Side-chain substitutions in a minibinder against a Spiroplasma peroxiredoxin

The target is a thioredoxin-dependent peroxiredoxin from Spiroplasma.

Target sequence: MDLKTTPFLFEDNQQHLLSEFQKEKGYILYFFPKAATPGCILETIAYNKHYQEFLQKGYNVIGISRDNPKKQHQFKCDHTVAFPMLCDIDEKLCQHFDVMKQKKMFNNVFMAIERSTFVVDNDFNILQSWQKVKPVGHIEDVLKFLNK

Starting binder sequence: DREEAKEEVKEALRINEEIQRKAVRIGIALPAGSKEGKIMNGIISMLEELEHALISLQRDLNQ

Structure prediction before any mutation:
Amino acid sequence: MDLKTTPFLFEDNQQHLLSEFQKEKGYILYFFPKAATPGCILETIAYNKHYQEFLQKGYNVIGISRDNPKKQHQFKCDHTVAFPMLCDIDEKLCQHFDVMKQKKMFNNVFMAIERSTFVVDNDFNILQSWQKVKPVGHIEDVLKFLNK
Amino acid sequence: DREEAKEEVKEALRINEEIQRKAVRIGIALPAGSKEGKIMNGIISMLEELEHALISLQRDLNQ
């Protein structure tokens, strides 16, 4: 899939190319399982707190989940989030970054987003990634990488 | 009975939501890499798993 020419659905219920949010160096793409859950709130608040620092370093931030635009929009409003939120309902972006993983809970087996973060350049080459992210403390790993 | 179980699951979900809000406030206050932060990451995982389990039970009860 060519990410440069593929439109995605965002919290404003409109299709956008990722390049509409392009900054000097690239993007920080963070994938979370479900909007408005405690881990996703904590991670999002941390990215929002440091958003201006990421912009100064040449990177935009995009939050990605499978929530519909109504839920993502509400989540963004509830926490005064300054960066765009992508609604990957058809899982195209999740599949591209291989973040859909099998989860087992009691007698149920289902597919869910594994909390992940990717720092990519403007050609979407992966410069750094983290899988199985724990929400409390993760932002420091991202900042440490970008301050190298 | 089944109707009582439905009401208790609904209440359990509401209680879990309250605990989740408190977990967020605690997590905001904790420094990165702290022992308490690591414990809190575990607690968050458990609360999210409990929510999923309760929703699954709720669906089964409503069938």

All structures and binding effects described here are computed, and none is measured.

The first variant, p.Ile28Leu, alters a residue in the binder's first helix that rests against target Ile45. On this prediction, binding would be about the same, and the starting design remains the incumbent. Leu28 reaches target Leu42 as well as Ile45, but either aliphatic side chain seems adequate here.

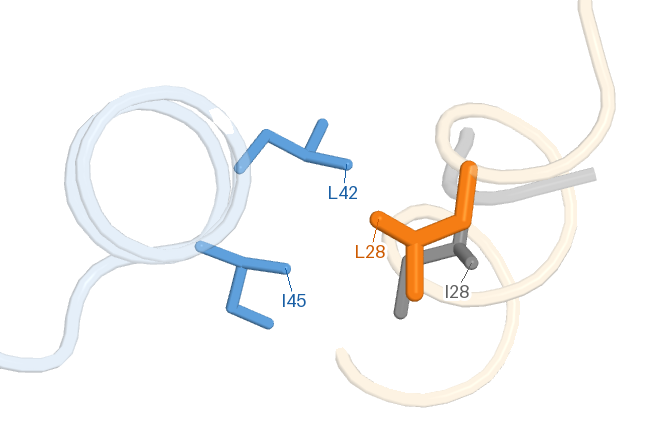
The p.Ile28Leu site, with the old side chain gray, the new one orange, and target Leu42 and Ile45 blue. Here and below, any dashes link polar atoms that lie close in one sampled model; some don't hold up in repeat predictions, and the text doesn't count them.

In the second helix, p.Ile44Met + p.Glu49Asp replaces an isoleucine lying on target Pro38 and Leu42 and a glutamate lying on target Met105. The computed call is worse binding. Met44 keeps both partners and Asp49 adds a salt bridge to target Lys103, but binder Val24 loses target Leu42. Disturbed packing may be responsible, although neither substitution is isolated.

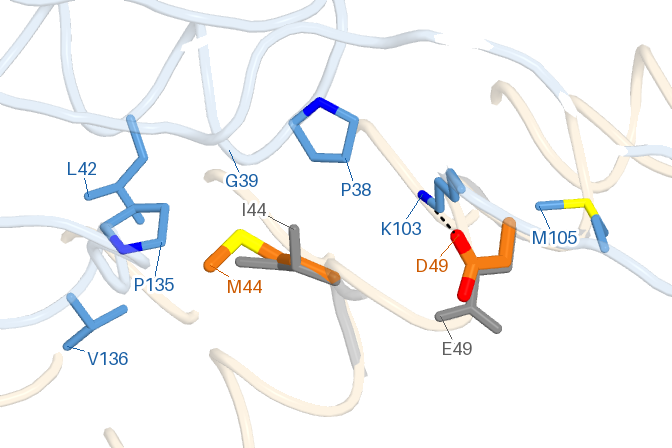
The p.Ile44Met + p.Glu49Asp sites with target Pro38, Leu42, Lys103 and Met105.

In p.Glu17Lys + p.His52Glu, the original glutamate has no steady partner, while the histidine contacts target Met105 and Phe110. Predicted binding is improved, and this variant becomes the incumbent. Lys17 grazes target Ala36, and Glu52 keeps Met105 while exchanging Phe110 for a salt bridge to target Lys103. Charge pairing plausibly helps, but the gain belongs to both substitutions together.

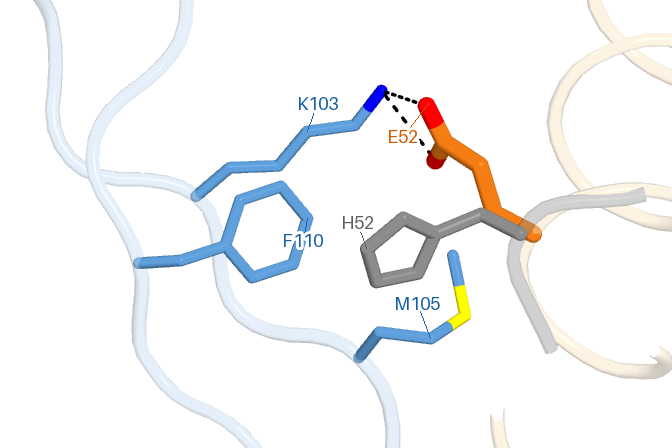
The p.His52Glu site with target Lys103, Met105 and Phe110.

The substitution p.Gly27Leu adds a side chain where glycine only brushes target Leu42 and Val136. It is expected to make a far worse binder. No reliable bound arrangement emerges, perhaps because the helix lies too close to the target to admit leucine.

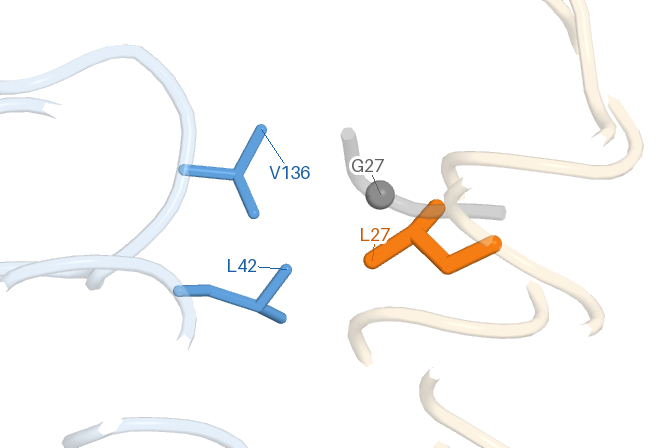
The p.Gly27Leu site with target Leu42 and Val136.

The variant p.Gly27Val + p.Glu48Tyr changes the same glycine and a glutamate that, on the target, contacts Thr37 and Pro38, hydrogen-bonds to the Gly39 backbone and pairs with Arg115. The modelled effect on binding is negative. Val27 settles against target Leu42 and Val136, but Tyr48 merely skims target Pro33 and Lys103, and binder Ala32 and Ile44 lose contacts. Lost polar bonds or crowding could each contribute.

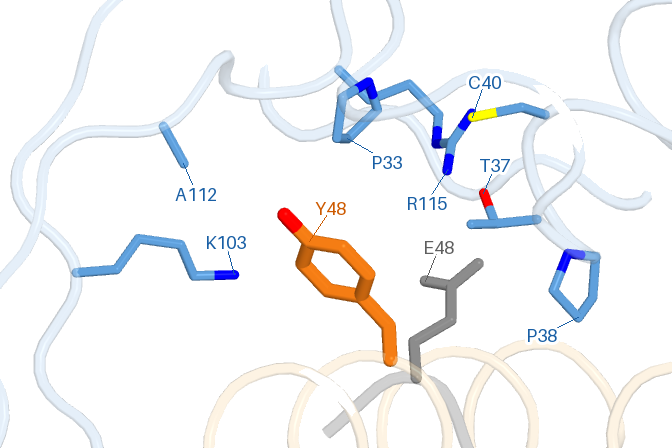
The p.Glu48Tyr site with target Pro33, Thr37, Pro38, Lys103 and Arg115.

With p.Glu48Arg, the binder residue bonded to target Gly39 and Arg115 reverses its charge. The calculation suggests essentially unchanged binding, so glutamate stays. Arg48 abandons those partners for target Met105, while binder Glu49 and Glu52 gain hydrogen bonds to the target's Phe106 backbone and Asn108, respectively. These may compensate for the loss.

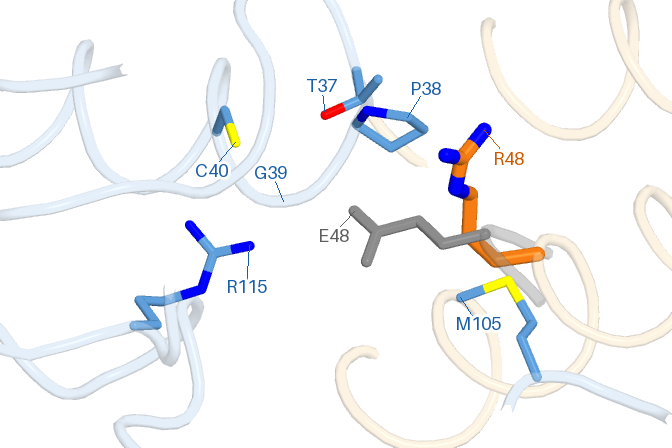
The p.Glu48Arg site with target Gly39, Met105 and Arg115.

The substitution p.Glu51Leu replaces a glutamate in marginal contact with target Thr37. On this prediction, it would weaken binding. Leu51 finds no steady partner, and the contacts do not explain the decline.

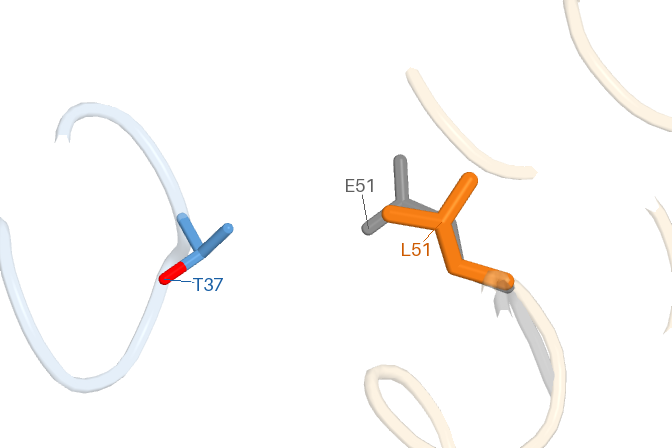
The p.Glu51Leu site with target Thr37.

In the binder's loop, p.Pro31Asp replaces a proline with no lasting target contact. The computed call is no appreciable difference, and proline is retained. Asp31 is likewise unengaged, which may explain the tolerance, although binder Ala32 now meets target Gly137.

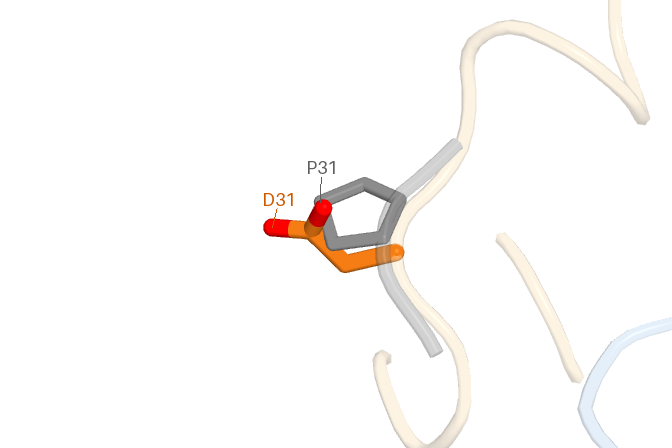
The p.Pro31Asp site, with no target residue near enough to draw.

The variant p.Gly27Tyr places an aromatic ring where glycine lightly touches target Leu42 and Val136. Predicted binding is severely impaired. As with leucine, the binder cannot be placed with confidence, consistent with too little room for a bulky group.

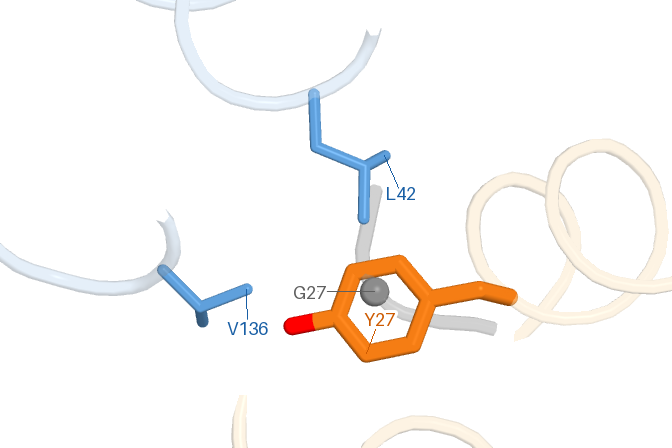
The p.Gly27Tyr site with target Leu42 and Val136.

In p.Asn41Gln + p.Glu52Thr, the outgoing asparagine contacts target Lys134 and Val136 and hydrogen-bonds to the latter's backbone, while the glutamate engages target Lys103 and Met105. The pair is expected to make a much worse binder. Gln41 preserves its contacts and adds target Pro135, but Thr52 keeps only Met105, and binder Glu48 parts from target Arg115. The lost salt bridges may matter, though the longer amide could also contribute.

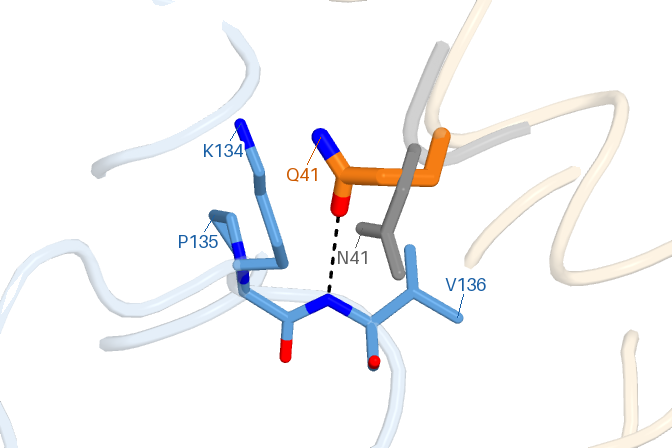
The p.Asn41Gln site with target Lys134, Pro135 and Val136.

The substitution p.Val24Leu enlarges a residue seated among target Pro38, Ile41 and Leu42. Its modelled effect on binding is strongly negative. Leu24 retains Ile41 and Leu42 but loses Pro38, suggesting that this hydrophobic patch suits the compact shape of valine.

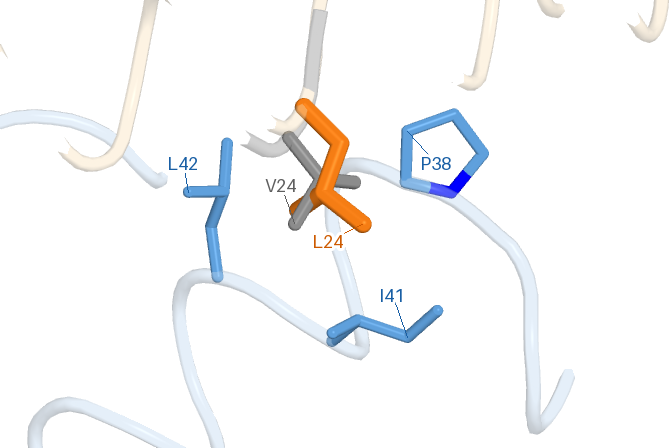
The p.Val24Leu site with target Pro38, Ile41 and Leu42.

With p.Asn41Leu, the binder gives up the amide that lies against target Lys134 and bonds to the target's Val136 backbone. The calculation suggests much poorer binding. Leu41 contacts target Pro135 and Val136 without a hydrogen bond, and binder Val24 and Ile44 both lose target Leu42. The amide probably helps position the surrounding packing, which a hydrocarbon of similar size fails to do.

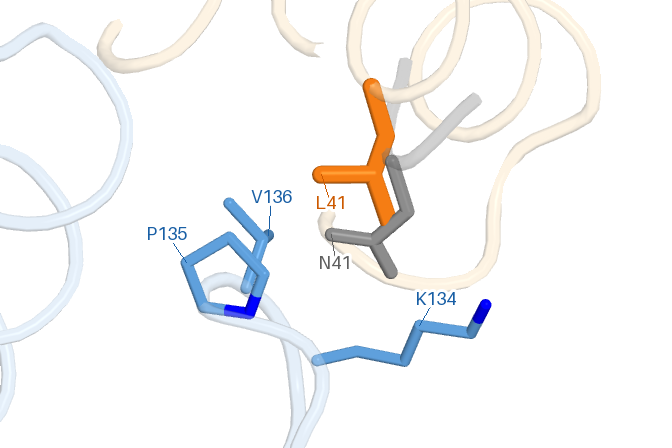
The p.Asn41Leu site with target Lys134, Pro135 and Val136.

The variant p.Ile28Leu + p.Glu49Asp + p.Ser56Met changes the isoleucine on target Ile45 and residues that only graze target Met105 and Asn108, respectively. On this prediction, binding would be stronger, and all three substitutions enter the incumbent. Leu28 adds target Leu42, Asp49 pairs with target Lys103 and contacts Met105, and Met56 covers target Met105 and Phe110. Binder Glu52 also reaches Phe110. Flexible, nonpolar methionine plausibly suits that surface, but its contribution is not isolated.

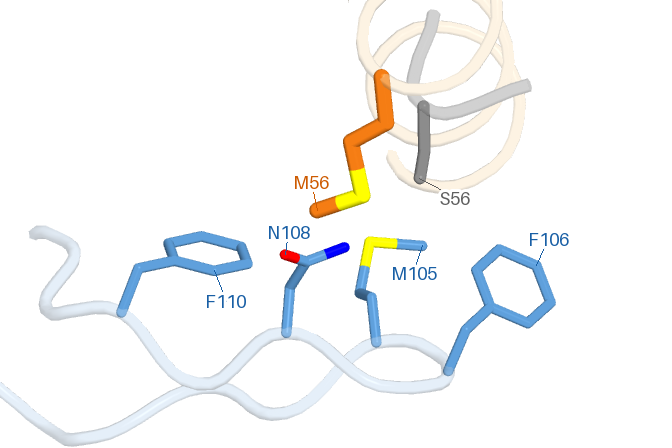
The p.Ser56Met site with target Met105, Phe106, Asn108 and Phe110.

In p.Asn41Tyr + p.Ile44Leu, the residues replaced are the asparagine bonded to target Val136 and the isoleucine on target Pro38 and Leu42. The computed call is far worse binding. No dependable complex results, so a clash involving the large ring is only a conjecture.

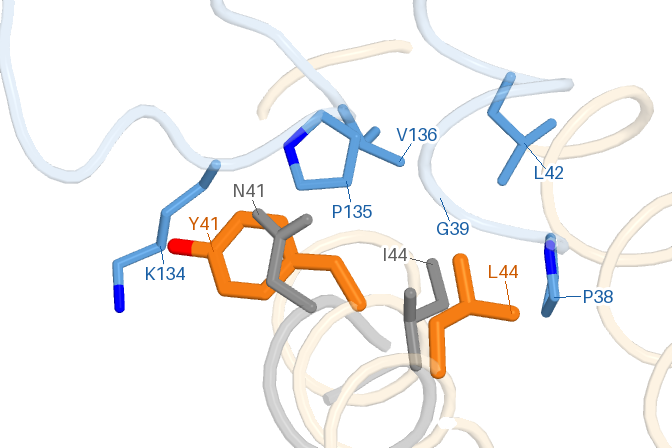
The p.Asn41Tyr + p.Ile44Leu sites with target Pro38, Leu42, Lys134 and Val136.

The variant p.Asp49Lys + p.Glu52Tyr removes both carboxylates paired with target Lys103. Predicted binding is impaired. Lys49 keeps target Met105, and Tyr52 contacts target Met105, Phe106 and Phe110 and hydrogen-bonds to Asn108. The added contacts apparently cannot offset the loss of the Lys103 salt bridges and of that between binder Glu48 and target Arg115.

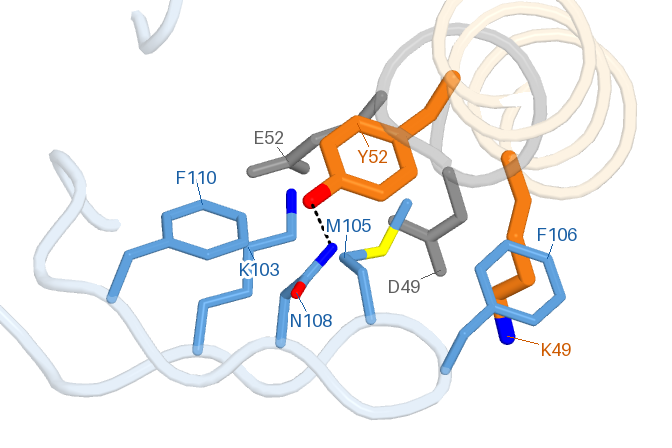
The p.Asp49Lys + p.Glu52Tyr sites with target Lys103, Met105, Phe106, Asn108 and Phe110.

The substitution p.Glu48Gln neutralizes a glutamate that now hydrogen-bonds to target Thr37 besides engaging Pro38, Gly39 and Arg115. It is expected to make a worse binder. Gln48 retains only packing against Thr37, and binder Lys17 loses a hydrogen bond to the target's Ala36 backbone. Because the shape changes little, the carboxylate probably sustains this network, and here no compensating bonds appear as they do with arginine.

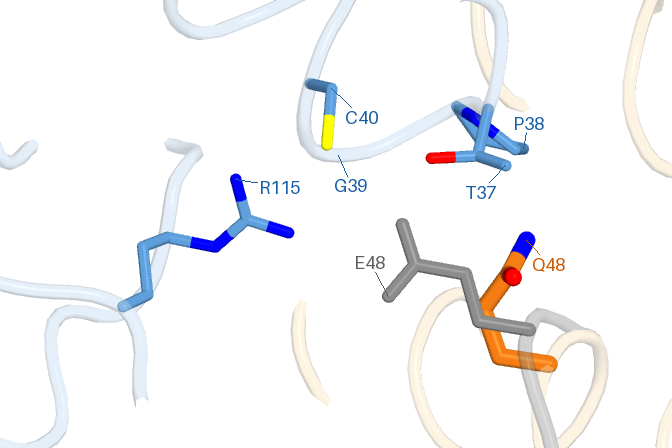
The p.Glu48Gln site with target Thr37, Pro38, Gly39 and Arg115.

The variant p.Asn41Gln + p.Ile44Val + p.Glu52Thr alters the amide bonded to target Val136, the isoleucine on target Pro38 and Leu42, and a partner of target Lys103. The modelled effect on binding is negative. Gln41 keeps the backbone bond, but the shorter Val44 loses Leu42, and Thr52 holds only target Met105. Reduced packing and charge pairing may both contribute.

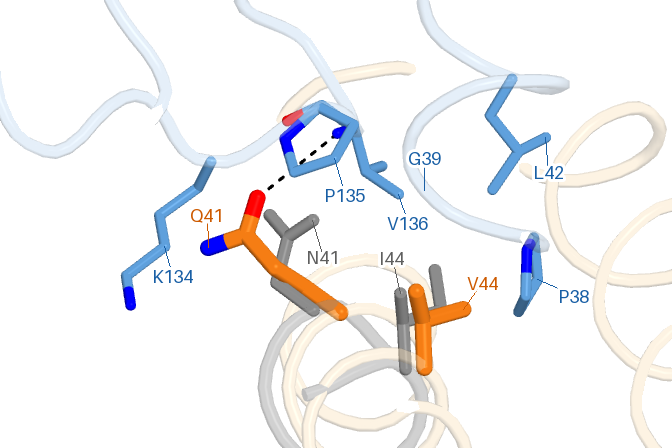
The p.Asn41Gln + p.Ile44Val sites with target Pro38, Leu42, Lys134 and Val136.

In p.Lys17Tyr + p.Glu48Ile + p.Ile55Val, the outgoing lysine bonds to the target's Ala36 backbone, the glutamate to target Thr37, Gly39 and Arg115, and the isoleucine skims target Lys34. The calculation suggests poorer binding. Tyr17 and Val55 lack steady partners, and Ile48 merely rests on Thr37. Lost polar bonds are a likely cause, although binder Val24 and Ile44 also leave target Leu42.

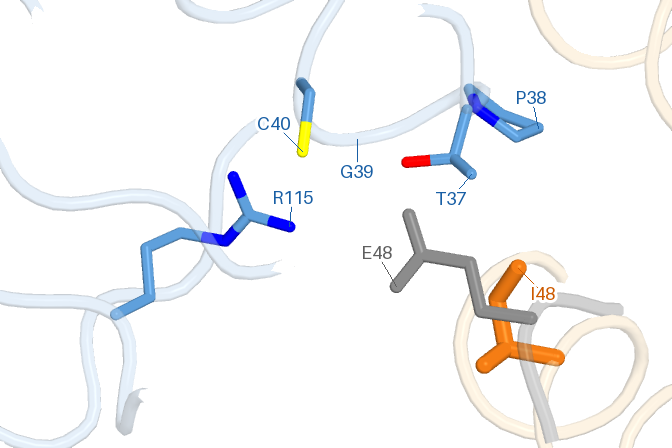
The p.Glu48Ile site with target Thr37, Pro38, Gly39 and Arg115.

The substitution p.Gly27Ala adds a methyl group where glycine brushes target Leu42 and Val136. On this prediction, it would strengthen binding, and it joins the incumbent. Ala27 sits against Leu42, probably filling a space too small for leucine or tyrosine. Alanine may also stabilize the helix.

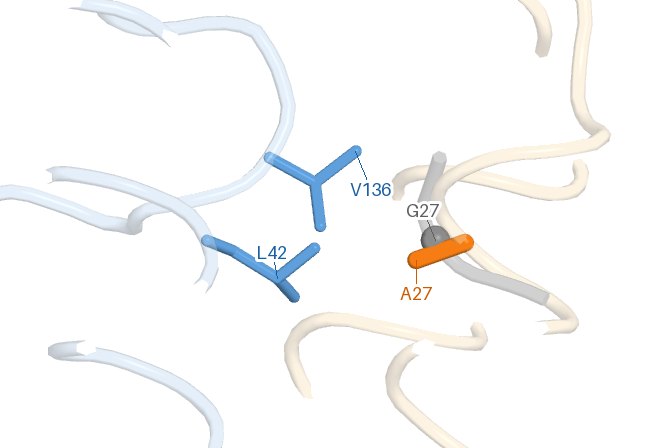
The p.Gly27Ala site with target Leu42 and Val136.

The best design overall carries p.Glu17Lys + p.Gly27Ala + p.Ile28Leu + p.Glu49Asp + p.His52Glu + p.Ser56Met. It is predicted to bind far better than the start, and its interface is modelled with confidence.

Final binder sequence: DREEAKEEVKEALRINKEIQRKAVRIALALPAGSKEGKIMNGIISMLEDLEEALIMLQRDLNQ

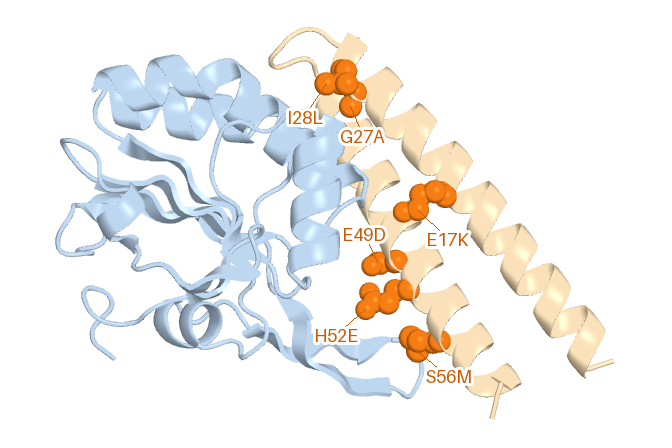
The final complex, with the target pale blue, the binder pale orange and side chains differing from the start as orange spheres.

The predictions favor a closely fitted hydrophobic face over target Pro38, Ile41, Leu42 and Ile45. The binder supplies it with compact valine at 24, small alanine at 27, leucine or isoleucine at 28 and isoleucine at 44, with Gln20 also lying on Pro38. Beside this face, the favored polar anchors are binder Asn41, bonded to the target's Val136 backbone, and binder Glu48, engaging target Gly39 and Arg115. Arginine is the only replacement tried at 48 that holds level, apparently through different contacts.

The predictions also favor acidic binder residues at 49 and 52 facing target Lys103, methionine at 56 on target Met105, and lysine at 17 reaching the target's Ala36 backbone, although these preferences rest on combined substitutions. In the binder, they argue against bulky groups at 27, leucine at 24, 41 or 51, neutral residues at 48, and trading the salt bridges to Lys103 for broader aromatic contact.